The starting design was an antibody Fv directed at an Escherichia coli protein involved in flagellar function. All structures and binding effects described here were computed, not measured.

Target: MQLPAFITVPPPTLWFVQRRRYFRISAPLHPPYFCQTKLADNSTLRFRLYDLSLGGMGALLETAKPAELQEGMRFAQIEVNMGQWGVFHFDAQLISISERKVIDGKNETITTPRLSFRFLNVSPTVERQLQRIIFSLEREAREKADKVRD

Starting design, numbered sequentially along each chain: VH: EVQLVESGGGLVQPGGSLRLSCAASGFTFSDYDMNWVRQAPGKGLEWVSYIAFDSMLIYYADSVKGRFTISRDNAKNSLYLQMNSLRAEDTAVYYCAREEFRFDGGSINDYIAYWGQGTLVTVSS VL: DIVMTQSPLSLPVTPGEPASISCRSSQSLLDQLGNLQLDWYLQKPGQSPQLLIYLASNRDSGVPDRFSGSGSGTDFTLKISRVEAEDVGVYYCMQRLDLSTFGQGTRLEIK

This is the structural model for those sequences.
């Protein structure tokens, strides 16, 4: 398991200050956030949000990878349900497909496809909204890490 | 009480530079997104620039892009506007303005709620 | 670029009578969360602008209930049910969907 890189003690000074546009924060595990999109045959592809940044997202595919899913493909209006924050739609390009080992509900390690998307044409309104969501998720993760140390 | 006090306006020649400051008090400055809005004498309002609370997002109006630079110093509770290559059409009162952000049950609300008194910039030969 | 067009540009009103100000955008201001990204401001003579209405229809704190906003998509209206002398000033609509753009302003005066 990999914690966010800096759930240790942050520096006491201005060094917290810079977050890069592409800094990624993990999506919550419980409850998870879900995504969906349509494939060329009009079937629905569903996946779980894994991490998020202003510029893109990582997702875990909980089913077998469709054969037509290829790196470089562009998707219109991927639906991303962010729970209490609402439902967003993004145009995105699939940048990479890799594999991720996760532990399932029977406590067994399985391998799932990991999708990396780059967002396309995000409006300033959505950028501001995403930034607030990412900040809130970062704060929640820090608070949870502090409780584990106790 | 929220207070925003602009300073640094004055008379400057075309092609010159000027730096505006906005001193914030009465709230935790580092929690809020900030804007500059200007108003030419006898004219309407024109949005100029936006900066997020952590400086990670910055936007400019096309009319000032490449000439103006917005910045903030959260340790000093201050917002800045560096204005270079000034033109006569930049003559205006410049307002510092604070956004309000609220999450309201499935809805994210942000809007410009608080304005300073403004500082006059005059660009003239 | 989203263009905001207000009408009328000048609005003389008899005290106690209603007033209505229109704002039109060149494209829909509905965001992905279902909010209409349109705000209304009043600038009284000699003062800084002040927020009246945010997200098309929500009154800011302390704004009298004689002010109401409505609209859909590209067409928005600010209504004042009974104009009072203190309502004199210039009213601006502003979109916040793509950057920020003000309308030209509507100058409300007492006849």
């Amino acid at each position: 398991m990999q914690l966010p890189a800096f759930i240790t003690v942050p520096p006491p000074t201005l060094w917290f200050v810079q977050r890069r546009r592409y800094f990624r924060i993990s999506a919550p595990l419980h409850p998870p956030y879900f995504c969906q999109t349509k494939l060329a045959d009009n079937s629905t592809l569903r996946f779980r949000l894994y991490d998020l940044s202003l510029g893109g997202m990582g997702a875990l595919l909980e089913t077998a990878k469709p054969a037509e899913l290829q790196e470089g493909m562009r998707f219109a209006q991927i639906e991303v349900n962010m729970g209490q924050w609402g439902v967003f739609h993004f145009d995105a390009q699939l940048i990479s497909i890799s594999e991720r080992k996760v532990i399932d509900g029977k406590n067994e390690t399985i391998t799932t496809p990991r999708l990396s998307f780059r967002f396309l044409n995000v409006s300033p309104t959505v950028e501001r909204q995403l930034q607030r969501i990412i900040f809130s998720l970062e704060r929640e993760a820090r608070e949870k890490a502090d409780k584990v140390r106790d | 009480e929220v207070q925003l006090v602009e300073s640094g306006g004055g008379l400057v020649q075309p092609g010159g530079s000027l730096r505006l400051s906005c001193a914030a008090s009465g709230f935790t400055f580092s929690d809020y997104d900030m804007n500059w809005v200007r108003q030419a004498p006898g004219k309407g309002l024109e949005w100029v620039s936006y900066i997020a609370f952590d400086s990670m997002l910055i936007y400019y109006a096309d009319s000032v892009k490449g000439r103006f630079t917005i910045s903030r110093d959260n340790a000093k509770n201050s917002l800045y506007l560096q204005m270079n290559s000034l033109r006569a059409e930049d003559t205006a009162v410049y307002y510092c303005a604070r956004e309000e952000f609220r999450f309201d049950g499935g809805s994210i609300n942000d809007y410009i709620a608080y304005w300073g008194q403004g500082t006059l910039v005059t660009v003239s030969s | 670029d989203i263009v905001m067009t207000q009408s009328p540009l000048s609005l003389p009103v008899t005290p106690g009578e209603p007033a209505s100000i229109s704002c039109r955008s060149s494209q829909s201001l509905l965001d992905q969360l279902g909010n209409l990204q349109l705000d209304w401001y009043l600038q009284k003579p000699g003062q800084s602008p002040q927020l009246l209405i945010y997200l098309a229809s929500n009154r800011d704190s302390g704004v009298p209930d004689r002010f109401s906003g409505s609209g859909s998509g590209t067409d928005f209206t600010l209504k004042i049910s009974r104009v009072e002398a203190e309502d004199v000033g210039v009213y601006y609509c502003m979109q916040r969907l793509d950057l920020s753009t003000f309308g030209q302003g509507t100058r409300l005066e007492i006849k």

The Fv sat along the target helix that begins at Pro124. Heavy-chain Asp33 and Asp110 formed salt bridges with target Arg132 and Arg128, respectively, while CDR-H2 covered target Glu127, Gln131 and Phe135 and CDR-H3 reached target Trp85. The light chain met the start of the helix and the target strand carrying Phe88 and His89. This design was the first reference.

## Variant 1

The model suggested that heavy-chain Phe101→Trp/Phe103→Ile/Gly105→Pro with light-chain Gln37→Arg left affinity higher than before. Heavy-chain Trp101 still lay against target Arg132, Ile103 kept target Trp85 but lost Gln84, and Pro105 made no lasting contact. Light-chain Arg37 stayed on target Thr125 and approached the like-charged target Arg128, which gained a salt bridge to heavy-chain Glu99. No substitution could be credited alone, and all four entered the reference.

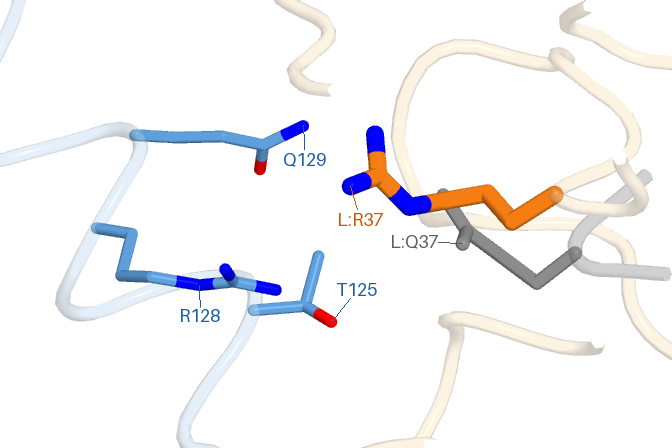
Light-chain Gln37→Arg, with the old side chain gray, the new one orange, and target Thr125, Arg128 and Gln129 blue. Only one of the repeated predictions is pictured each time, with dashes for its possible hydrogen bonds; a bond that most other predictions lack is treated as absent in the text.

## Variant 2

Light-chain Asp31→Ala was predicted to weaken affinity greatly. The aspartate had only grazed target Gln129, yet without it the Fv could not be placed reliably. So slight a contact did not explain the loss; the carboxylate may have helped organize CDR-L1. The reference was kept.

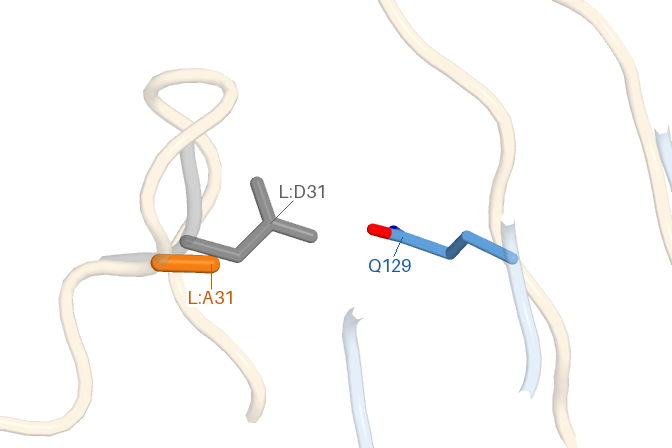
Light-chain Asp31→Ala beside target Gln129.

## Variant 3

The finding for light-chain Leu97→Val was that it left the modelled interaction about the same. This position hydrogen-bonded to target Thr125 through its backbone, which valine could do equally well. Light-chain Asp31 gained a hydrogen bond to target Gln129, but the substitution was not carried forward.

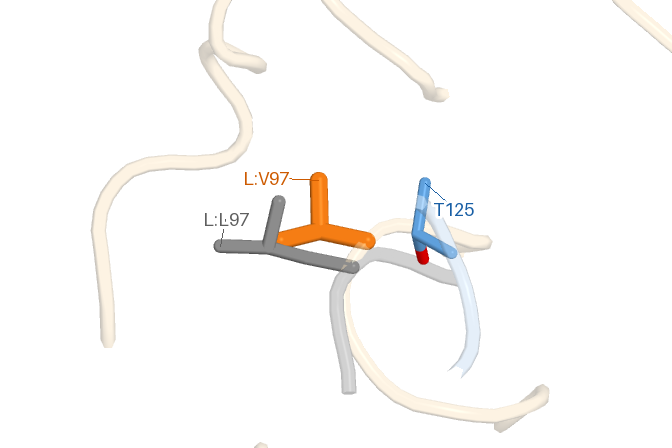
Light-chain Leu97→Val beside target Thr125.

## Variant 4

The model suggested that heavy-chain Trp101→Phe with light-chain Leu33→Phe/Arg37→Gln lowered affinity. Heavy-chain Phe101 and light-chain Gln37, both reversions, kept their packing, and light-chain Phe33 added target Gln129 to its contacts with Gly86 and Phe88. The salt bridge from heavy-chain Glu99 to target Arg128 disappeared, but the cause of the decline was not isolated. The reference stood.

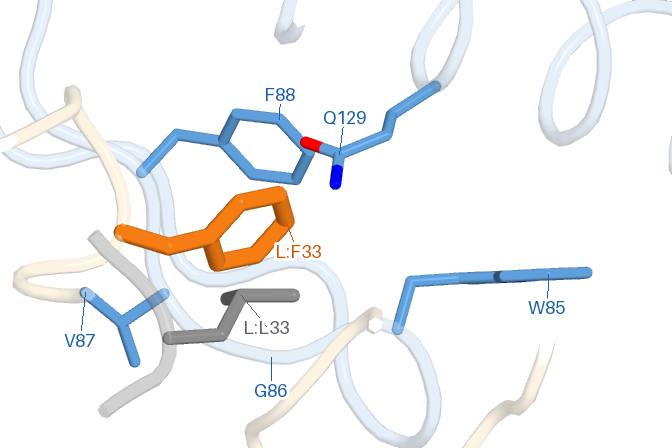
Light-chain Leu33→Phe with target Trp85, Gly86, Val87, Phe88 and Gln129.

## Variant 5

Heavy-chain Asp54→Leu/Tyr59→Phe/Asp110→Lys sharply weakened predicted affinity and gave no dependable pose. In the reference heavy chain, Asp54 had bonded to target Arg20 and Gln131, Tyr59 to target Glu127, and Asp110 to target Arg128. The substitutions removed those polar groups and put a positive charge where an acid had faced arginine, any of which could have contributed. None was retained.

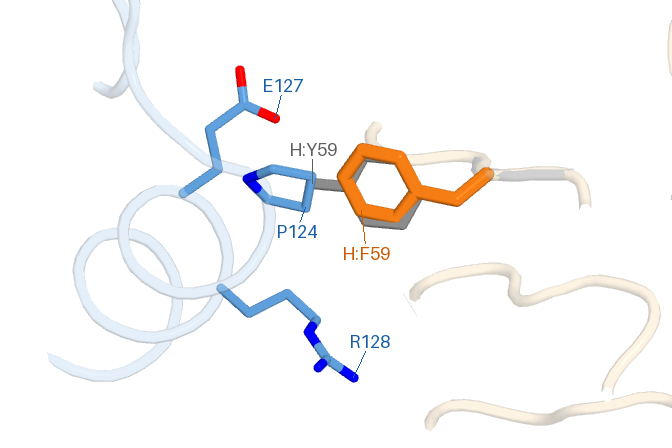
Heavy-chain Tyr59→Phe, superimposed on the reference pose, with target Pro124, Glu127 and Arg128.

## Variant 6

The result for heavy-chain Asp54→Asn was a stronger computed interaction. Asparagine kept the hydrogen bond to target Gln131 but gave up the salt bridge to target Arg20. Elsewhere, heavy-chain Leu57 replaced Met56 against target Leu54, and the light chain gained hydrogen bonds to target Arg128 and Gln129. A neutral amide may have been cheaper to shield from water than a carboxylate. This variant became the reference.

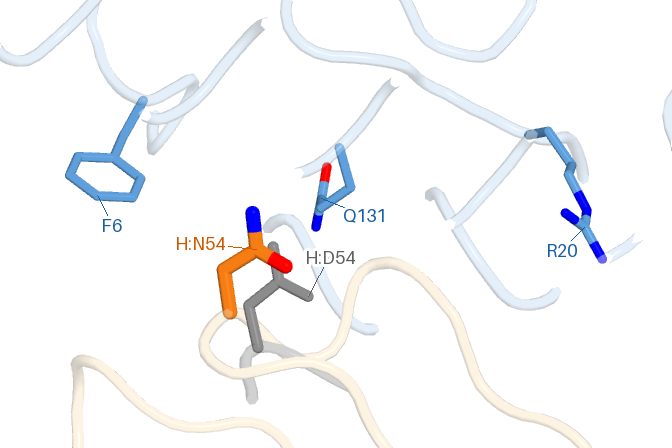
Heavy-chain Asp54→Asn with target Phe6, Arg20 and Gln131.

## Variant 7

According to the model, light-chain Arg37→Leu left affinity far lower than before. Leucine removed a positive charge near target Arg128 but found no stable contact, and light-chain Arg96 lost its backbone hydrogen bond to that arginine. Despite the apparent repulsion, light-chain Arg37 may have supported the neighbouring loops, and it stayed in the reference.

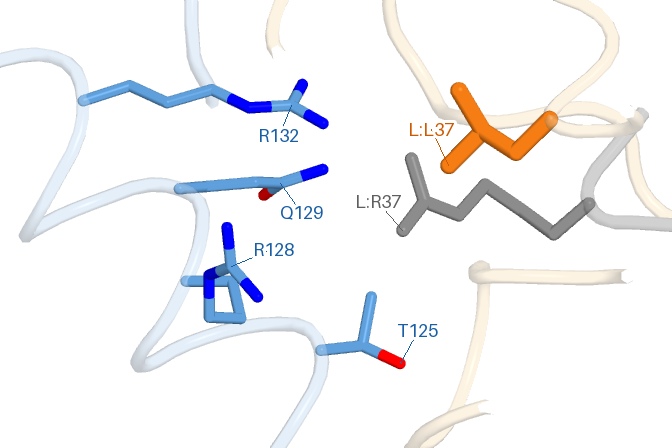
Light-chain Arg37→Leu with target Thr125, Arg128, Gln129 and Arg132.

## Variant 8

Heavy-chain Phe53→Pro/Leu57→Gln/Ile108→Leu greatly reduced expected affinity, leaving the pose uncertain. All three original residues had packed on the target helix: Phe53 on its Gln131 and Phe135, Leu57 around its Glu127 and Arg128, and Ile108 between its Ile133 and nearby target Trp85. Losing a ring, adding polarity and shifting a branch plausibly spoiled that fit. The reference was unchanged.

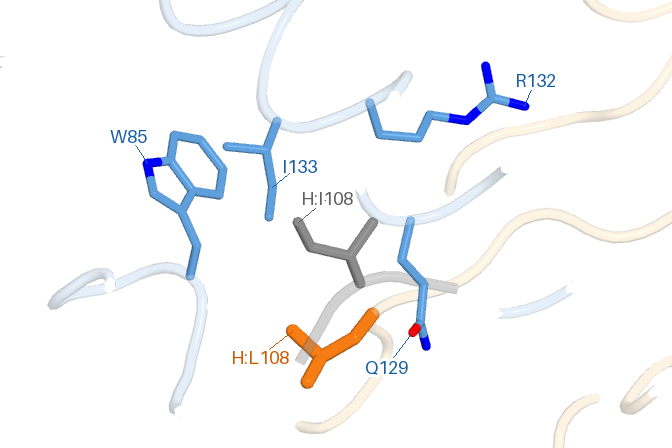
Heavy-chain Ile108→Leu, superimposed on the reference pose, with target Trp85, Gln129, Arg132 and Ile133.

## Variant 9

The main point about heavy-chain Ala52→Ser/Phe53→Tyr/Met56→Glu was that it strengthened the predicted interaction. Ser52 and Tyr53, each bringing a hydroxyl, both hydrogen-bonded to target Gln131, and the ring remained on target Phe135. Glu56 kept target Tyr22 and added packing and a hydrogen bond at target Phe23, the bond going to its backbone. Heavy-chain Asp31 gained a salt bridge to target Arg139, while heavy-chain Asn54 lost its bond to target Gln131. Adding polar bonds without sacrificing packing probably helped, and the three substitutions entered the reference together.

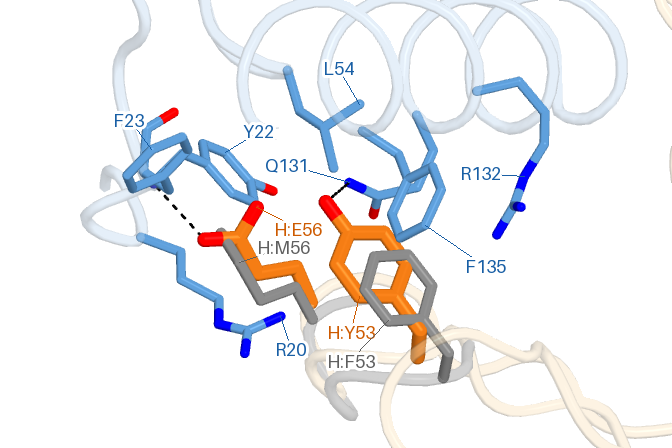
Heavy-chain Phe53→Tyr/Met56→Glu with target residues including Tyr22, Phe23, Gln131 and Phe135.

## Variant 10

The model suggested that heavy-chain Tyr53→Ser/Asn54→Trp/Trp101→Thr left affinity much lower. Ser53 no longer held target Gln131 or Phe135, and Thr101 hydrogen-bonded to target Arg132 but also lost Phe135. Trp54 found target Val17 and Arg20, which apparently could not offset the removal of both rings from the helix. The variant was set aside.

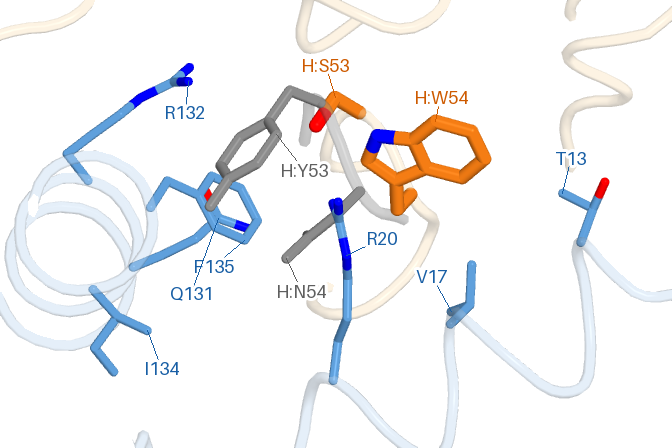
Heavy-chain Tyr53→Ser/Asn54→Trp with target residues including Val17, Arg20, Gln131 and Phe135.

## Variant 11

Heavy-chain Asp31→Met/Tyr53→Phe/Tyr59→Val with light-chain Leu33→Val weakened computed affinity severely, and no reliable pose emerged. The heavy-chain substitutions removed groups that had bonded to target Arg139, Gln131 and Glu127, respectively, while the light-chain one shortened a side chain resting on target Phe88. Their shares of the loss could not be separated, and none was kept.

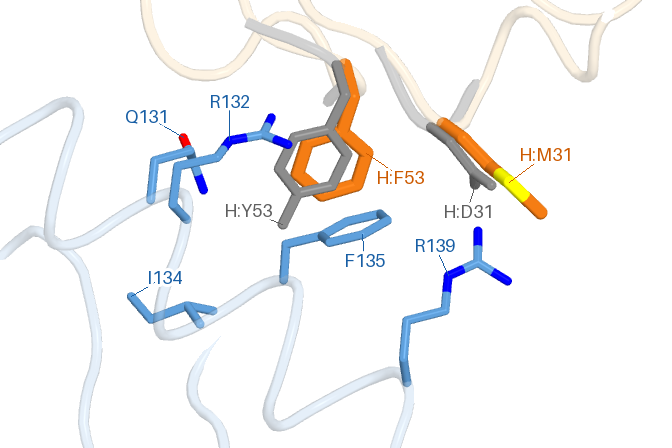
Heavy-chain Asp31→Met/Tyr53→Phe, superimposed on the reference pose, with target residues including Gln131, Phe135 and Arg139.

## Variant 12

The finding for heavy-chain Asp31→Phe/Tyr50→Trp/Ile108→Asn with light-chain Asp98→His was a far weaker modelled interaction. Heavy-chain Phe31 traded the salt bridge with target Arg139 for packing, and Asn108 exchanged its packing around target Trp85 and Ile133 for a hydrogen bond to the target Val87 backbone. These trades seemed likelier causes than heavy-chain Trp50, still on target Arg128, or light-chain His98, now against target Pro124. The reference stood.

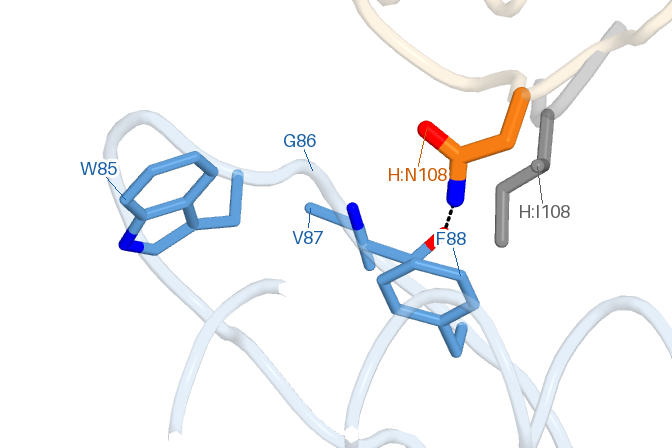
Heavy-chain Ile108→Asn, with the reference superimposed on the variant's pose, beside target Trp85, Gly86, Val87 and Phe88.

## Variant 13

In the model, heavy-chain Asp104→Glu/Asp110→Glu/Ala113→Gly with light-chain Ser100→Pro left affinity far below that of the reference. Heavy-chain Glu110 formed salt bridges with target Arg128 and Arg132, and the other new residues made no persistent contact. Heavy-chain Tyr53 lost its hydrogen bond to target Gln131 as heavy-chain Asn54 gained one. These contacts did not account for the drop; glycine or proline may have altered the loop backbones. Nothing was carried forward.

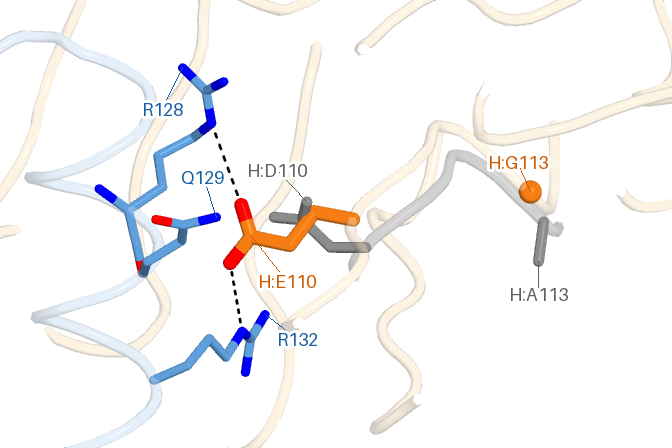
Heavy-chain Asp110→Glu/Ala113→Gly with target Arg128, Gln129 and Arg132.

## Variant 14

Heavy-chain Leu57→Phe weakened predicted affinity greatly, and the complex could not be modelled with confidence. Leucine had fitted among target Leu54, Glu127, Arg128 and Gln131, a space probably too tight for a rigid aromatic ring. The reference kept leucine.

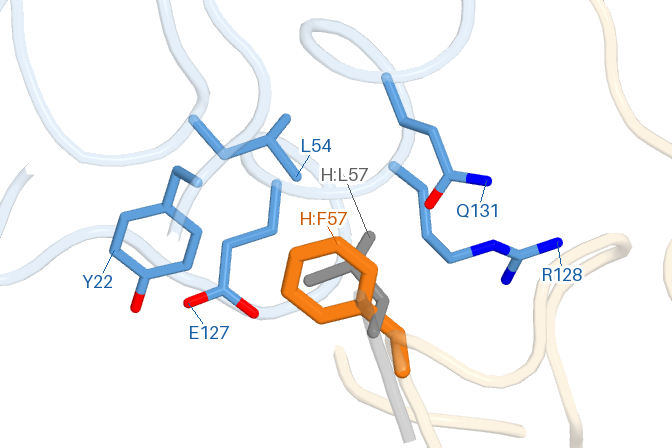
Heavy-chain Leu57→Phe with target Tyr22, Leu54, Glu127, Arg128 and Gln131.

## Variant 15

The result for heavy-chain Tyr50→Ile/Tyr53→Trp/Ile108→Val with light-chain Asp31→Glu was a much weaker computed interaction. Heavy-chain Ile50 lost target Arg128, and Trp53 kept its packing but not the hydrogen bond to target Gln131. Heavy-chain Val108 and light-chain Glu31 preserved their contacts, which pointed tentatively to the CDR-H2 substitutions. The variant was not adopted.

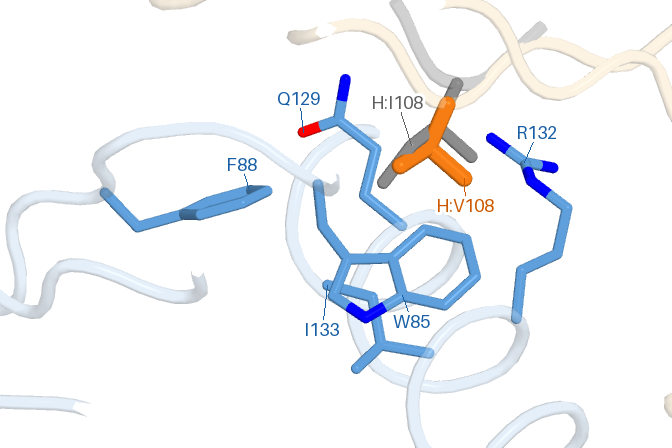
Heavy-chain Ile108→Val with target Trp85, Phe88, Gln129, Arg132 and Ile133.

## Variant 16

The model suggested that heavy-chain Trp101→Phe left affinity about where it was. Either ring lay against target Arg132 and Phe135, so the smaller aromatic appeared sufficient. The reference retained tryptophan.

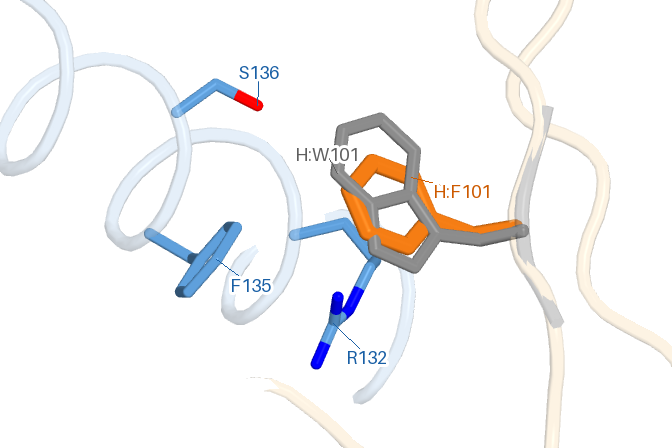
Heavy-chain Trp101→Phe with target Arg132, Phe135 and Ser136.

## The design and its target

Variant 9 was the best design overall, with a confidently modelled interface and predicted binding far better than at the start. It carried heavy-chain Ala52→Ser/Phe53→Tyr/Asp54→Asn/Met56→Glu/Phe101→Trp/Phe103→Ile/Gly105→Pro and light-chain Gln37→Arg.

Final design: VH: EVQLVESGGGLVQPGGSLRLSCAASGFTFSDYDMNWVRQAPGKGLEWVSYISYNSELIYYADSVKGRFTISRDNAKNSLYLQMNSLRAEDTAVYYCAREEWRIDPGSINDYIAYWGQGTLVTVSS VL: DIVMTQSPLSLPVTPGEPASISCRSSQSLLDQLGNLRLDWYLQKPGQSPQLLIYLASNRDSGVPDRFSGSGSGTDFTLKISRVEAEDVGVYYCMQRLDLSTFGQGTRLEIK

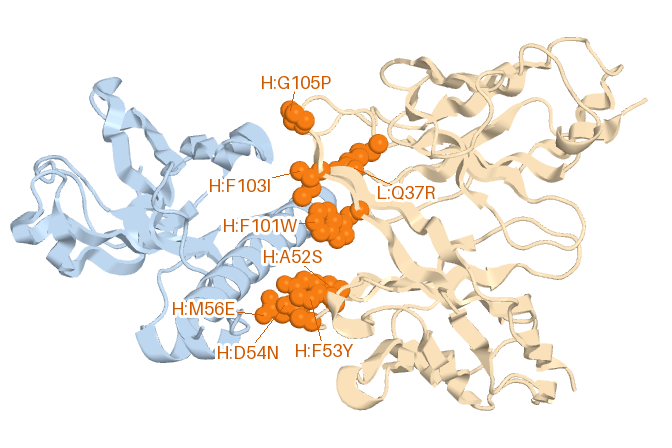
The whole final complex, with the target pale blue, the binder pale orange and side chains that differ from the start as orange spheres.

The predictions favored close packing along the target helix, supplemented by polar bonds. In the heavy chain, single substitutions supported leucine over phenylalanine at 57, a neutral amide over an acid at 54, and either tryptophan or phenylalanine at 101. Grouped substitutions and contacts suggested, less firmly, hydroxyls at 52 and 53 for target Gln131, a ring at 53 for target Phe135, glutamate at 56, tyrosines at 50 and 59, and a branched hydrophobic residue at 108 beside target Trp85. Acids at heavy-chain 31 and 33 matched target Arg139 and Arg132.

In the light chain, the predictions favored keeping Asp31 and Arg37, whereas position 97, which bonded through its backbone, accepted leucine or valine. They argued against crowding heavy-chain 57, stripping aromatic rings from the face of the target helix, and making light-chain 31 or 37 nonpolar merely because their contacts looked slight. Extra salt bridges alone were no guide to better predicted binding.